# Side-chain edits at the interface between a nanobody and FliT

The starting design is a 120-residue nanobody (VHH) that the modelling cannot place with confidence on its target, the flagellar biosynthesis protein FliT from Variovorax. None of the binders described here has been made or tested, so all structures and effects on binding are predictions.

Target sequence: MSEVVQCYDQLASNLSLMAALARAKEWDRLPELEVQCVSVLERLSVVSPQETLAPAQVAQARRLLERIRADQRAVCELVKPQLAHLVATMAGLQKRSELDRAYGAPR

Starting nanobody: QVQLVETGGGLVQAGGSLRLSCAASGNIEDIYIMGWFRQAPGKQRELVAAINNFGGILYADSVKGRFTISRDNTKGSVYLQMNSLKPEDTAVYYCAAFGGGDGGGSKDYWGRGTQVTVSS

A model of the two together, with the target as the first chain:
């Protein structure tokens, strides 16, 4: 199997799991999977220029990409209310939030 | 549709071992990832381990080094070897599969679960 297609399949797998975890409200594992997705994207950027895909492999990659985009949208939509809730909670800590902005502290 | 059937649960003493098996049937060619979740009484369901089509594996921190997930792609089966079991591992264990459905995006499939009880 093409290494490019393997990267897309791995990304689709990780996104499918992220979407399922978001639906189950298991937020704690999403950052770890996001890191894995970034690693796959970095790998893809290295291997993609070196490989020519056959027409069937191009079609497979397109189907995987459509699933990746759909799952990415689903994760984003499920995470938005959770992020909005966190921001509202931190508004009562305005002093700390201002310090974080000034020093670029992690959220 | 995909159907998942778990086997291998049961009662075991602390420090013991169990091996869970999950057989997938139906439209399994579109499944990208399979794994195990667990739910203890009064707690939320949590991920235990997951494995993708290329052997990429994710474990919960609480089970790293004690549990091993593996997959037989030719049979559509996934396994969870559980060693050094603790009473805290007591839960219903669910097999799960994630893959493509019609119309884009992923679809989740869940087994009915198998009880694992670890006595002290």
């Amino acid at each position: 199997m093409s290494e490019v297609v393997q990267c897309y399949d791995q990304l689709a797998s990780n996104l499918s799991l992220m979407a399922a975890l978001a639906r189950a409200k298991e937020w704690d594992r999403l950052p770890e999977l996001e890191v894995q997705c970034v690693s796959v994207l970095e790998r893809l950027s290295v291997v993609s220029p070196q490989e020519t895909l056959a027409p069937a492999q191009v079609a497979q990659a397109r189907r995987l990409l459509e699933r990746i985009r759909a799952d990415q949208r689903a994760v984003c939509e499920l995470v938005k209310p959770q992020l909005a809730h966190l921001v509202a909670t931190m508004a009562g800590l305005q002093k700390r939030s201002e310090l974080d902005r000034a020093y670029g502290a992690p959220r | 549709q995909v159907q998942l059937v778990e086997t291998g649960g049961g009662l075991v003493q602390a420090g013991g071992s169990l091996r869970l098996s999950c057989a997938a049937s139906g439209n399994i060619e579109d499944i990208y990832i399979m794994g195990w979740f667990r739910q203890a009484p009064g707690k939320q369901r949590e991920l235990v381990a997951a494995i993708n089509n290329f052997g990429g594996i994710l474990y919960a921190d609480s089970v790293k080094g004690r549990f091993t997930i593996s997959r037989d792609n030719t049979k559509g089966s996934v396994y969870l070897q559980m060693n050094s079991l603790k009473p805290e591992d007591t839960a219903v264990y669910y097999c799960a599969a994630f893959g493509g459905g019609d119309g884009g995006g992923s679809k989740d499939y869940w087994g009915r679960g198998t009880q694992v009880t670890v006595s002290s």

Residues are numbered sequentially along each chain, not by an antibody scheme. Every edit is in the binder, and each design is built on and compared with the template, meaning the best design so far.

## The three binding loops

Design 1 carries K107E, which reverses the charge of a CDR3 lysine with no reliably known partner. Computed binding is essentially unchanged. The nanobody's position remains uncertain, and the starting design stays as the template.

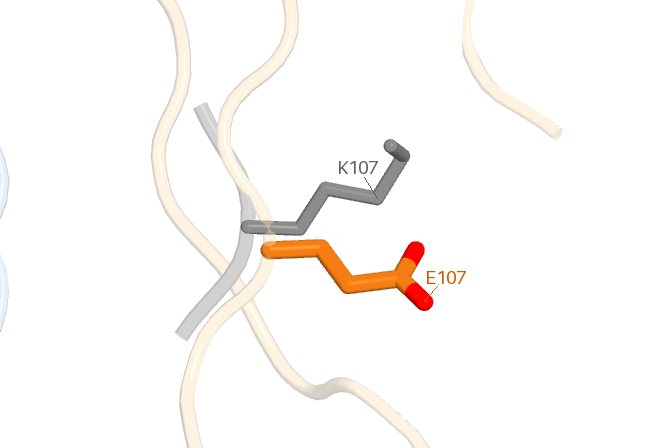
K107E, with no target residue near enough to draw; these close-ups show old side chains in gray, new ones in orange and target residues in blue. The close-ups each come from a single predicted structure, whose polar contacts are dashed; the description keeps to bonds found in a majority of the models.

In design 2, N52T replaces a CDR2 asparagine, whose contacts are likewise unknown, with a shorter, branched threonine. The edit is predicted to be harmful and is set aside. Neither version has a dependable placement from which to read a cause.

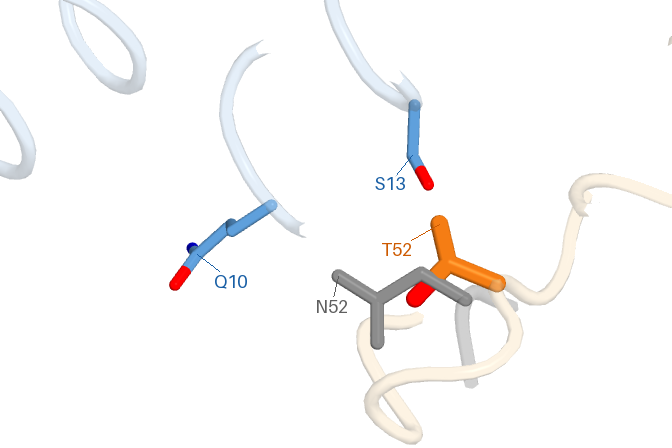
N52T, with target residues Q10 and S13.

Design 3 removes an acidic CDR3 side chain through D108G, again without a known contact to lose. Computed binding goes down, and the template stands. The complex is still unresolved, so the lost charge and the added flexibility of glycine are only possible explanations.

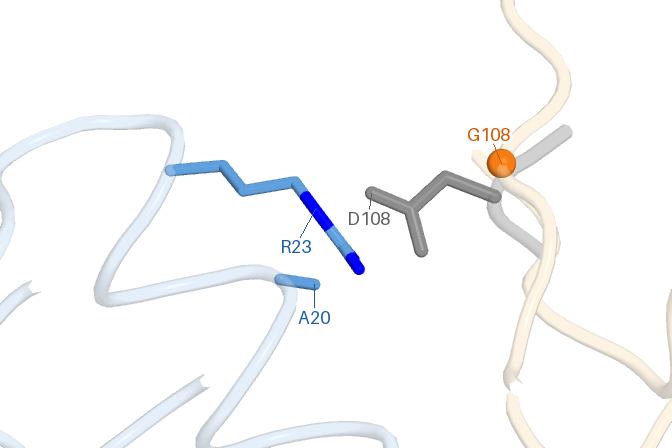
D108G, with target residues A20 and R23.

L58G, in design 4, strips CDR2 of a leucine that has no established partner. This design is expected to bind about as well as the template and is not kept. G58 lies in faint contact with the target's L17, L21 and R29, but glycine offers almost no surface to bury there.

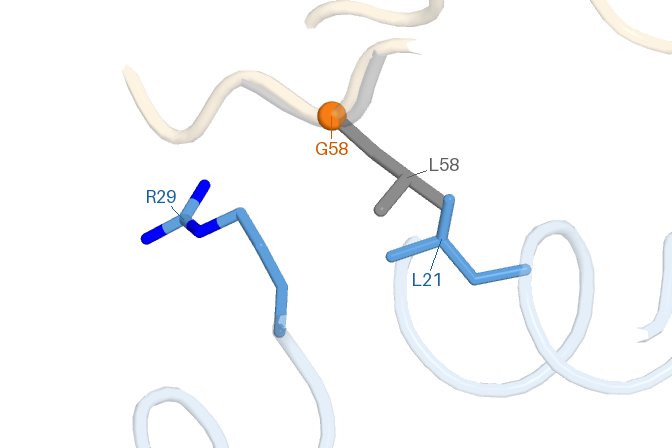
L58G, with the old binder laid onto the new pose beside target residues L21 and R29.

Design 5 makes the edit D30G in CDR1, where the aspartate's surroundings are also undefined. It is predicted to be harmless, though no help. The nanobody still has no settled position, and D30 is retained.

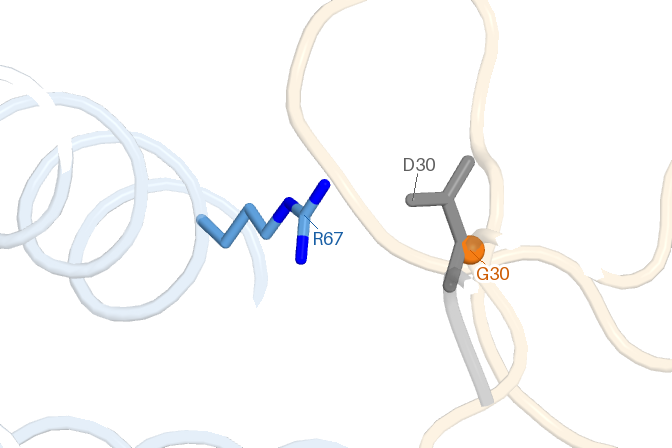
D30G, with target residue R67.

Design 6 edits all three loops: Y32R in CDR1, N52T and F54L in CDR2, and S106W in CDR3. None of the old residues has a trustworthy contact. The result is expected to be a much stronger binder and becomes the template.

The nanobody now settles against the target's helices. Its R32 forms a salt bridge with target D71 and lies along target R67, despite their shared positive charge. T52 hydrogen-bonds to target S13 and rests against that serine and L17, while L54 meets target A12 and R67. W106 spreads over the target's S16, A19, A20 and A74, whose small side chains plausibly leave room for a broad ring. No single edit can take the credit, and N52T, unfavourable alone, may behave differently in this company.

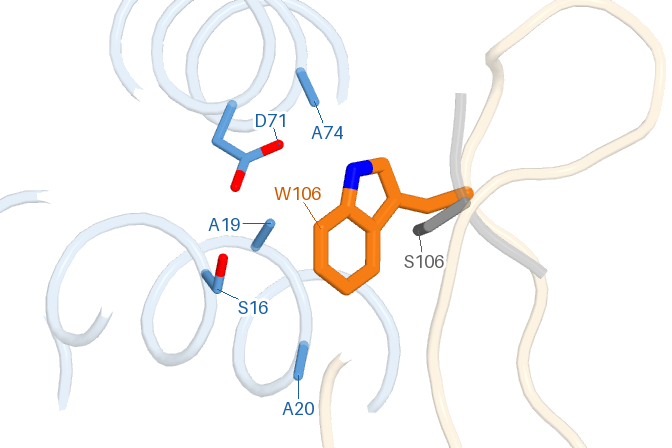
S106W, with the old binder laid onto the new pose beside target residues S16, A19, A20, D71 and A74.

## CDR3 and the target surface around R23

Design 7 applies K107E to the new template, in which the lysine only grazes target R23. It is expected to be a weaker binder and is dropped. E107 holds no lasting contact, W106 gains one with target R23, and F98 loses target A24. Charge alone would favour glutamate near an arginine, but no salt bridge forms, and these small shifts do not clearly explain the result.

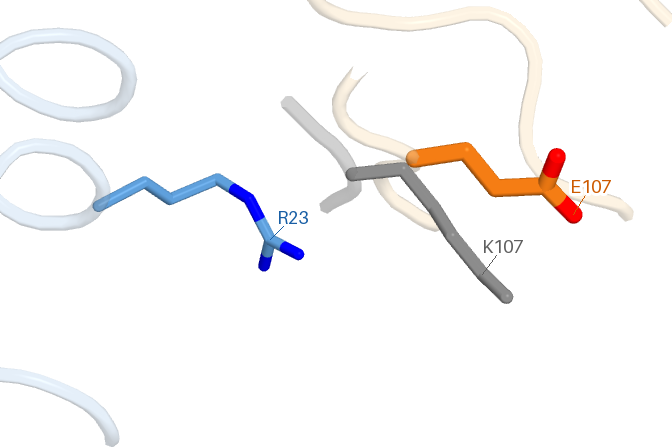
K107E, with target residue R23.

In design 8, F98Y adds a hydroxyl to a CDR3 ring that sits against the target's A20, R23 and A24. Computed binding falls steeply, so F98 stays. The variant can no longer be placed reliably. A likely reason is that the ring fits closely against the alanines, leaving the hydroxyl neither room nor a hydrogen-bond partner.

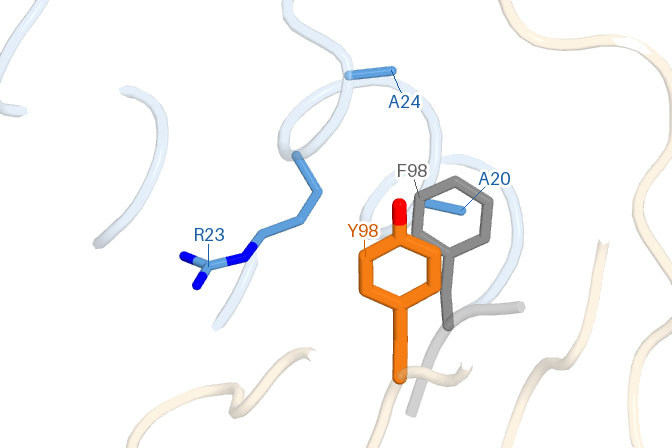
F98Y, with target residues A20, R23 and A24.

Design 9 combines L58F, F98Y, W106Y and D108E. In the template, L58 touches the target's L17, R29 and L33, F98 and W106 cover the alanine-rich patch around target A20, and D108 makes a salt bridge with target R23. Together the edits are predicted to be very harmful, and none is kept. The binding position becomes uncertain again. F98Y alone has that effect, so the other three edits cannot be judged here.

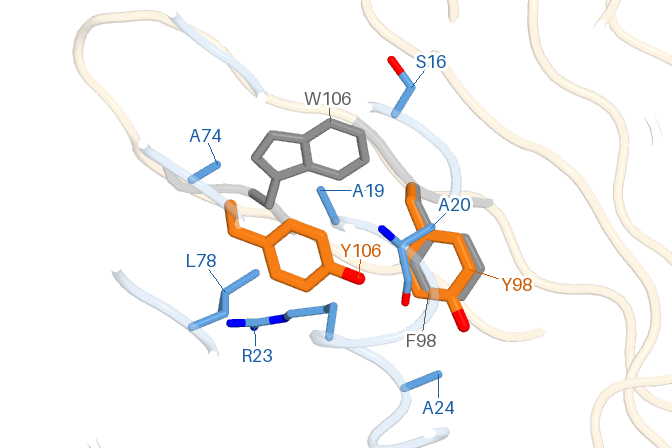
W106Y and F98Y, with the variant laid onto the earlier design's pose near target residues including S16, A19, A20, R23 and A24.

## Loop positions in and around the contact surface

Design 10 restores the original phenylalanine in CDR2 with L54F, replacing a leucine that contacts target A12 and R67. Computed binding holds level, and the template is unchanged. F54 keeps A12 and reaches the target's S13 and L64 in place of R67. Elsewhere, binder W110 gains target A24, N53 loses a hydrogen bond to target R67, and L58 loses target L17. The site seems to accept either hydrophobic side chain, which suggests that F54L is not essential to design 6.

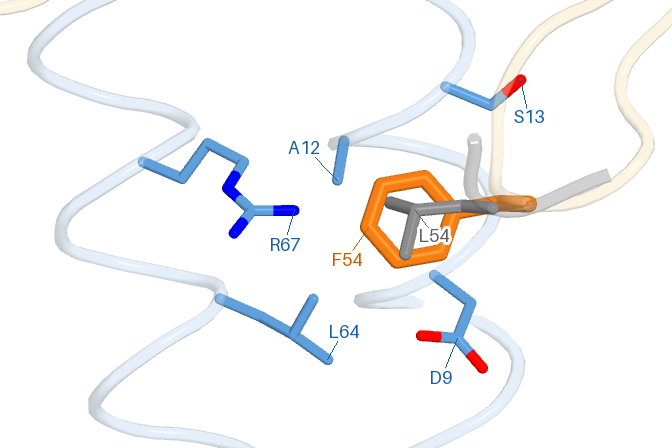
L54F, with target residues D9, A12, S13, L64 and R67.

G103D, in design 11, puts an aspartate in place of a CDR3 glycine that has no persistent contact with the target. The edit is predicted to be helpful, and this design becomes the template. D103 makes no stable contact either. Binder W110 picks up target A24, while L54 loses target R67 and W106 loses target A20. These exchanges do not account for the gain. Aspartate might restrain the glycine-rich loop or improve the overall charge balance, but both ideas are conjecture.

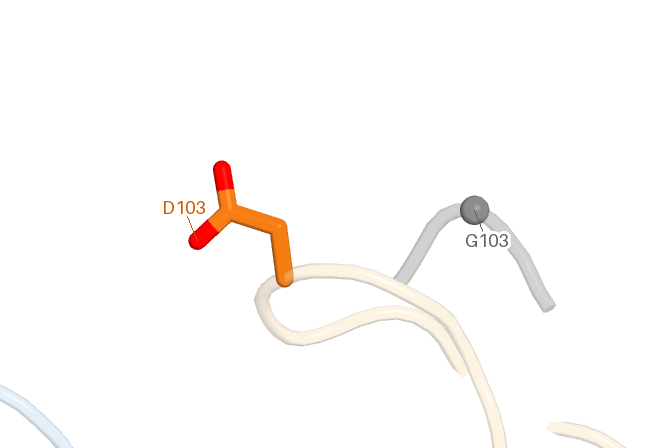
G103D, with the old binder laid onto the new pose and no target residue near enough to draw.

Design 12 introduces N53D in CDR2, where the asparagine has no consistent partner in the current template. Computed binding goes up, and the design takes over as the template. D53 forms a salt bridge with target R67, while L54 regains that arginine and W106 regains target A20. Because aspartate is nearly the same shape as asparagine, the charge is the probable cause. It may also ease the repulsion between target R67 and binder R32.

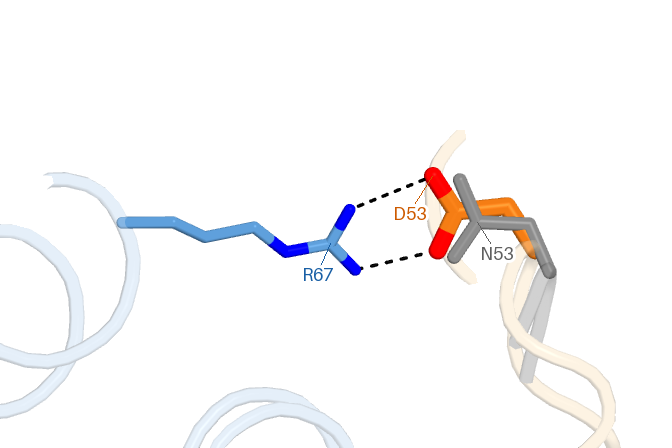
N53D, with target residue R67.

Design 13 brings together T52R, L58Q, F98Y and W106M. T52 hydrogen-bonds to target S13 and touches L17, and L58 lies against target L17 and R29. F98 and W106 cover the target's alanine patch, with W106 also making a backbone-mediated hydrogen bond to target R23. This design is expected to be a far weaker binder and is discarded. It has no reliable placement. F98Y could suffice to explain that, although a long arginine at 52, a polar residue at 58 and the loss of the tryptophan ring may contribute.

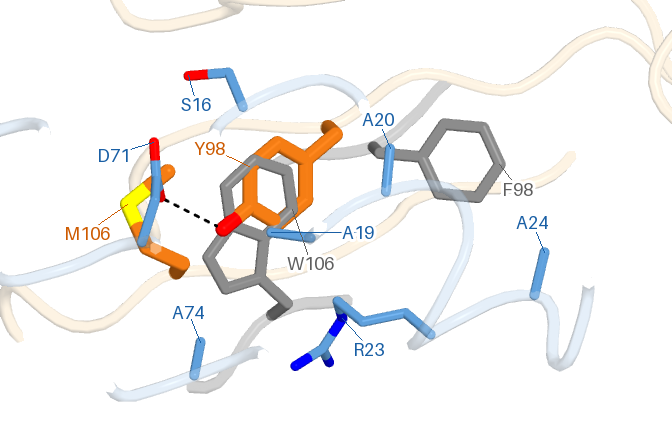
F98Y and W106M, with target residues including S16, A19, A20, R23 and A24.

In design 14, I57T makes a CDR2 position smaller and more polar, replacing an isoleucine with no sustained target contact. The predicted effect is neutral, and the edit is not carried forward. T57 merely brushes target L17, consistent with a position at the margin of the interface.

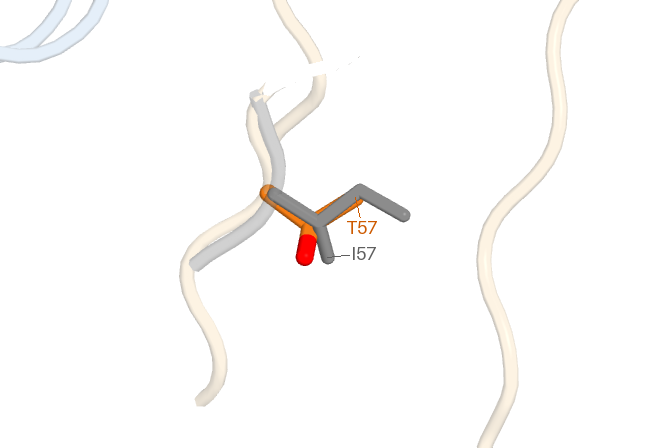
I57T, with no target residue near enough to draw.

Design 15 carries A50V, G56L and L58I in CDR2 and D108N in CDR3. A50 and G56 lightly touch target L17 and S13, respectively, L58 contacts target L17 and R29, and D108 pairs with target R23. Computed binding drops sharply, leaving the template in place. The variant has no dependable position on the target. Larger residues at 50 and 56 could crowd the helix, isoleucine changes the shape at 58, and asparagine cannot form a salt bridge, but these effects cannot be separated.

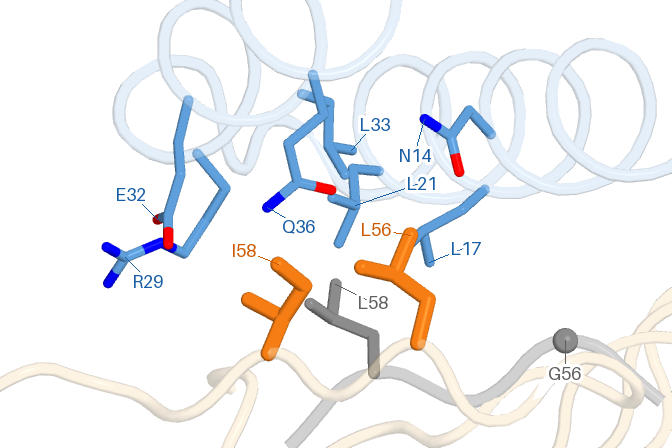
L58I and G56L, with target residues including N14, L17, L21, R29 and L33.

## CDR1 and the charged contacts

Design 16 makes the single edit R32H, replacing the arginine that runs alongside target R67 and forms a salt bridge with target D71. The edit is predicted to be strongly harmful, and R32 is retained. H32 still touches R67 but offers D71 only a hydrogen bond. Binder residues I33, F37 and F98 lose the target's A20, E26 and A24, respectively. G56 gains a backbone hydrogen bond to target S13 and L58 reaches target L21, while binder K64 approaches the similarly charged target R29. The shorter, mostly neutral histidine probably fails to anchor the loop, letting the whole nanobody shift.

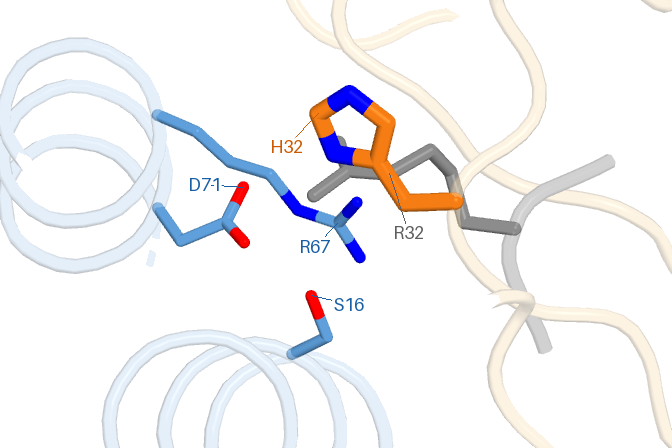
R32H, with target residues S16, R67 and D71.

Design 17 combines L58E, F98I, G104M and K107E. L58 rests against target L17 and R29, F98 spans target A20, R23 and A24, and G104 and K107 just skim target A74 and R23, respectively. It is expected to be a much weaker binder and does not replace the template.

E58 keeps L17 and forms a salt bridge with R29, but also comes near the target's acidic E32. I98 retains only A20, M104 finds no lasting partner, and E107 still skims R23. L54 and G56 gain contacts with target S13, and W106 with target R23, while F37, W106 and W110 lose target E26, A20 and A24. Reduced cover of the alanines is a plausible cause, though K107E is also unfavourable alone in design 7. The new salt bridge does not rescue the combination.

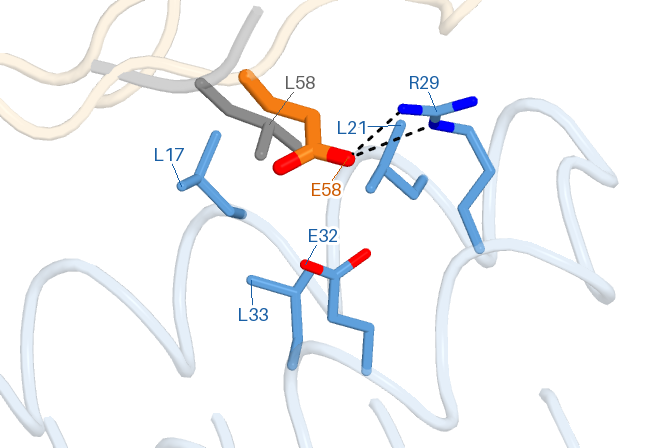
L58E, with target residues L17, L21, R29, E32 and L33.

## What FliT wants from a binder

The best design overall is design 12, which carries Y32R, N52T, N53D, F54L, G103D and S106W. It has a confidently modelled interface and is expected to be a far stronger binder than the starting nanobody.

Final nanobody: QVQLVETGGGLVQAGGSLRLSCAASGNIEDIRIMGWFRQAPGKQRELVAAITDLGGILYADSVKGRFTISRDNTKGSVYLQMNSLKPEDTAVYYCAAFGGGDDGGWKDYWGRGTQVTVSS

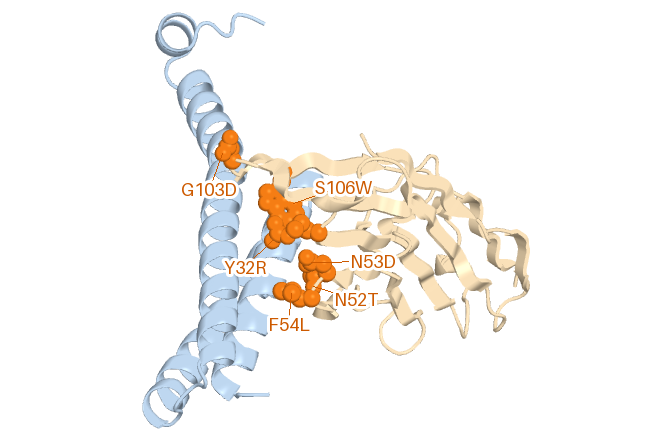
The whole final complex, with the target in pale blue, the binder in pale orange and side chains that differ from the start as orange spheres.

The predictions favour close hydrophobic cover of the target's helical surface from S16 to A24. Binder I33, F98 and W106 converge on target A20, with framework residues F37 and W110 against target A24. Phenylalanine is the best-supported choice at 98. Tryptophan fits at 106, although its contribution is never isolated.

Around this centre, the models favour complementary charges: arginine at 32 for target D71 and aspartate at 53 for target R67. Aspartate at 108 pairs with target R23, with less direct evidence of its importance. A small polar T52 meets target S13, and L58 covers target L17 and R29, while L47 and Y59 add backbone hydrogen bonds to target E26 and R29. Position 54 accepts leucine or phenylalanine, and 57 accepts isoleucine or threonine. Aspartate is preferred to glycine at 103 for reasons the contacts do not reveal.

The predictions argue most clearly against a hydroxyl on the ring at 98 and histidine at 32, and more moderately against glutamate at 107 once the interface has formed.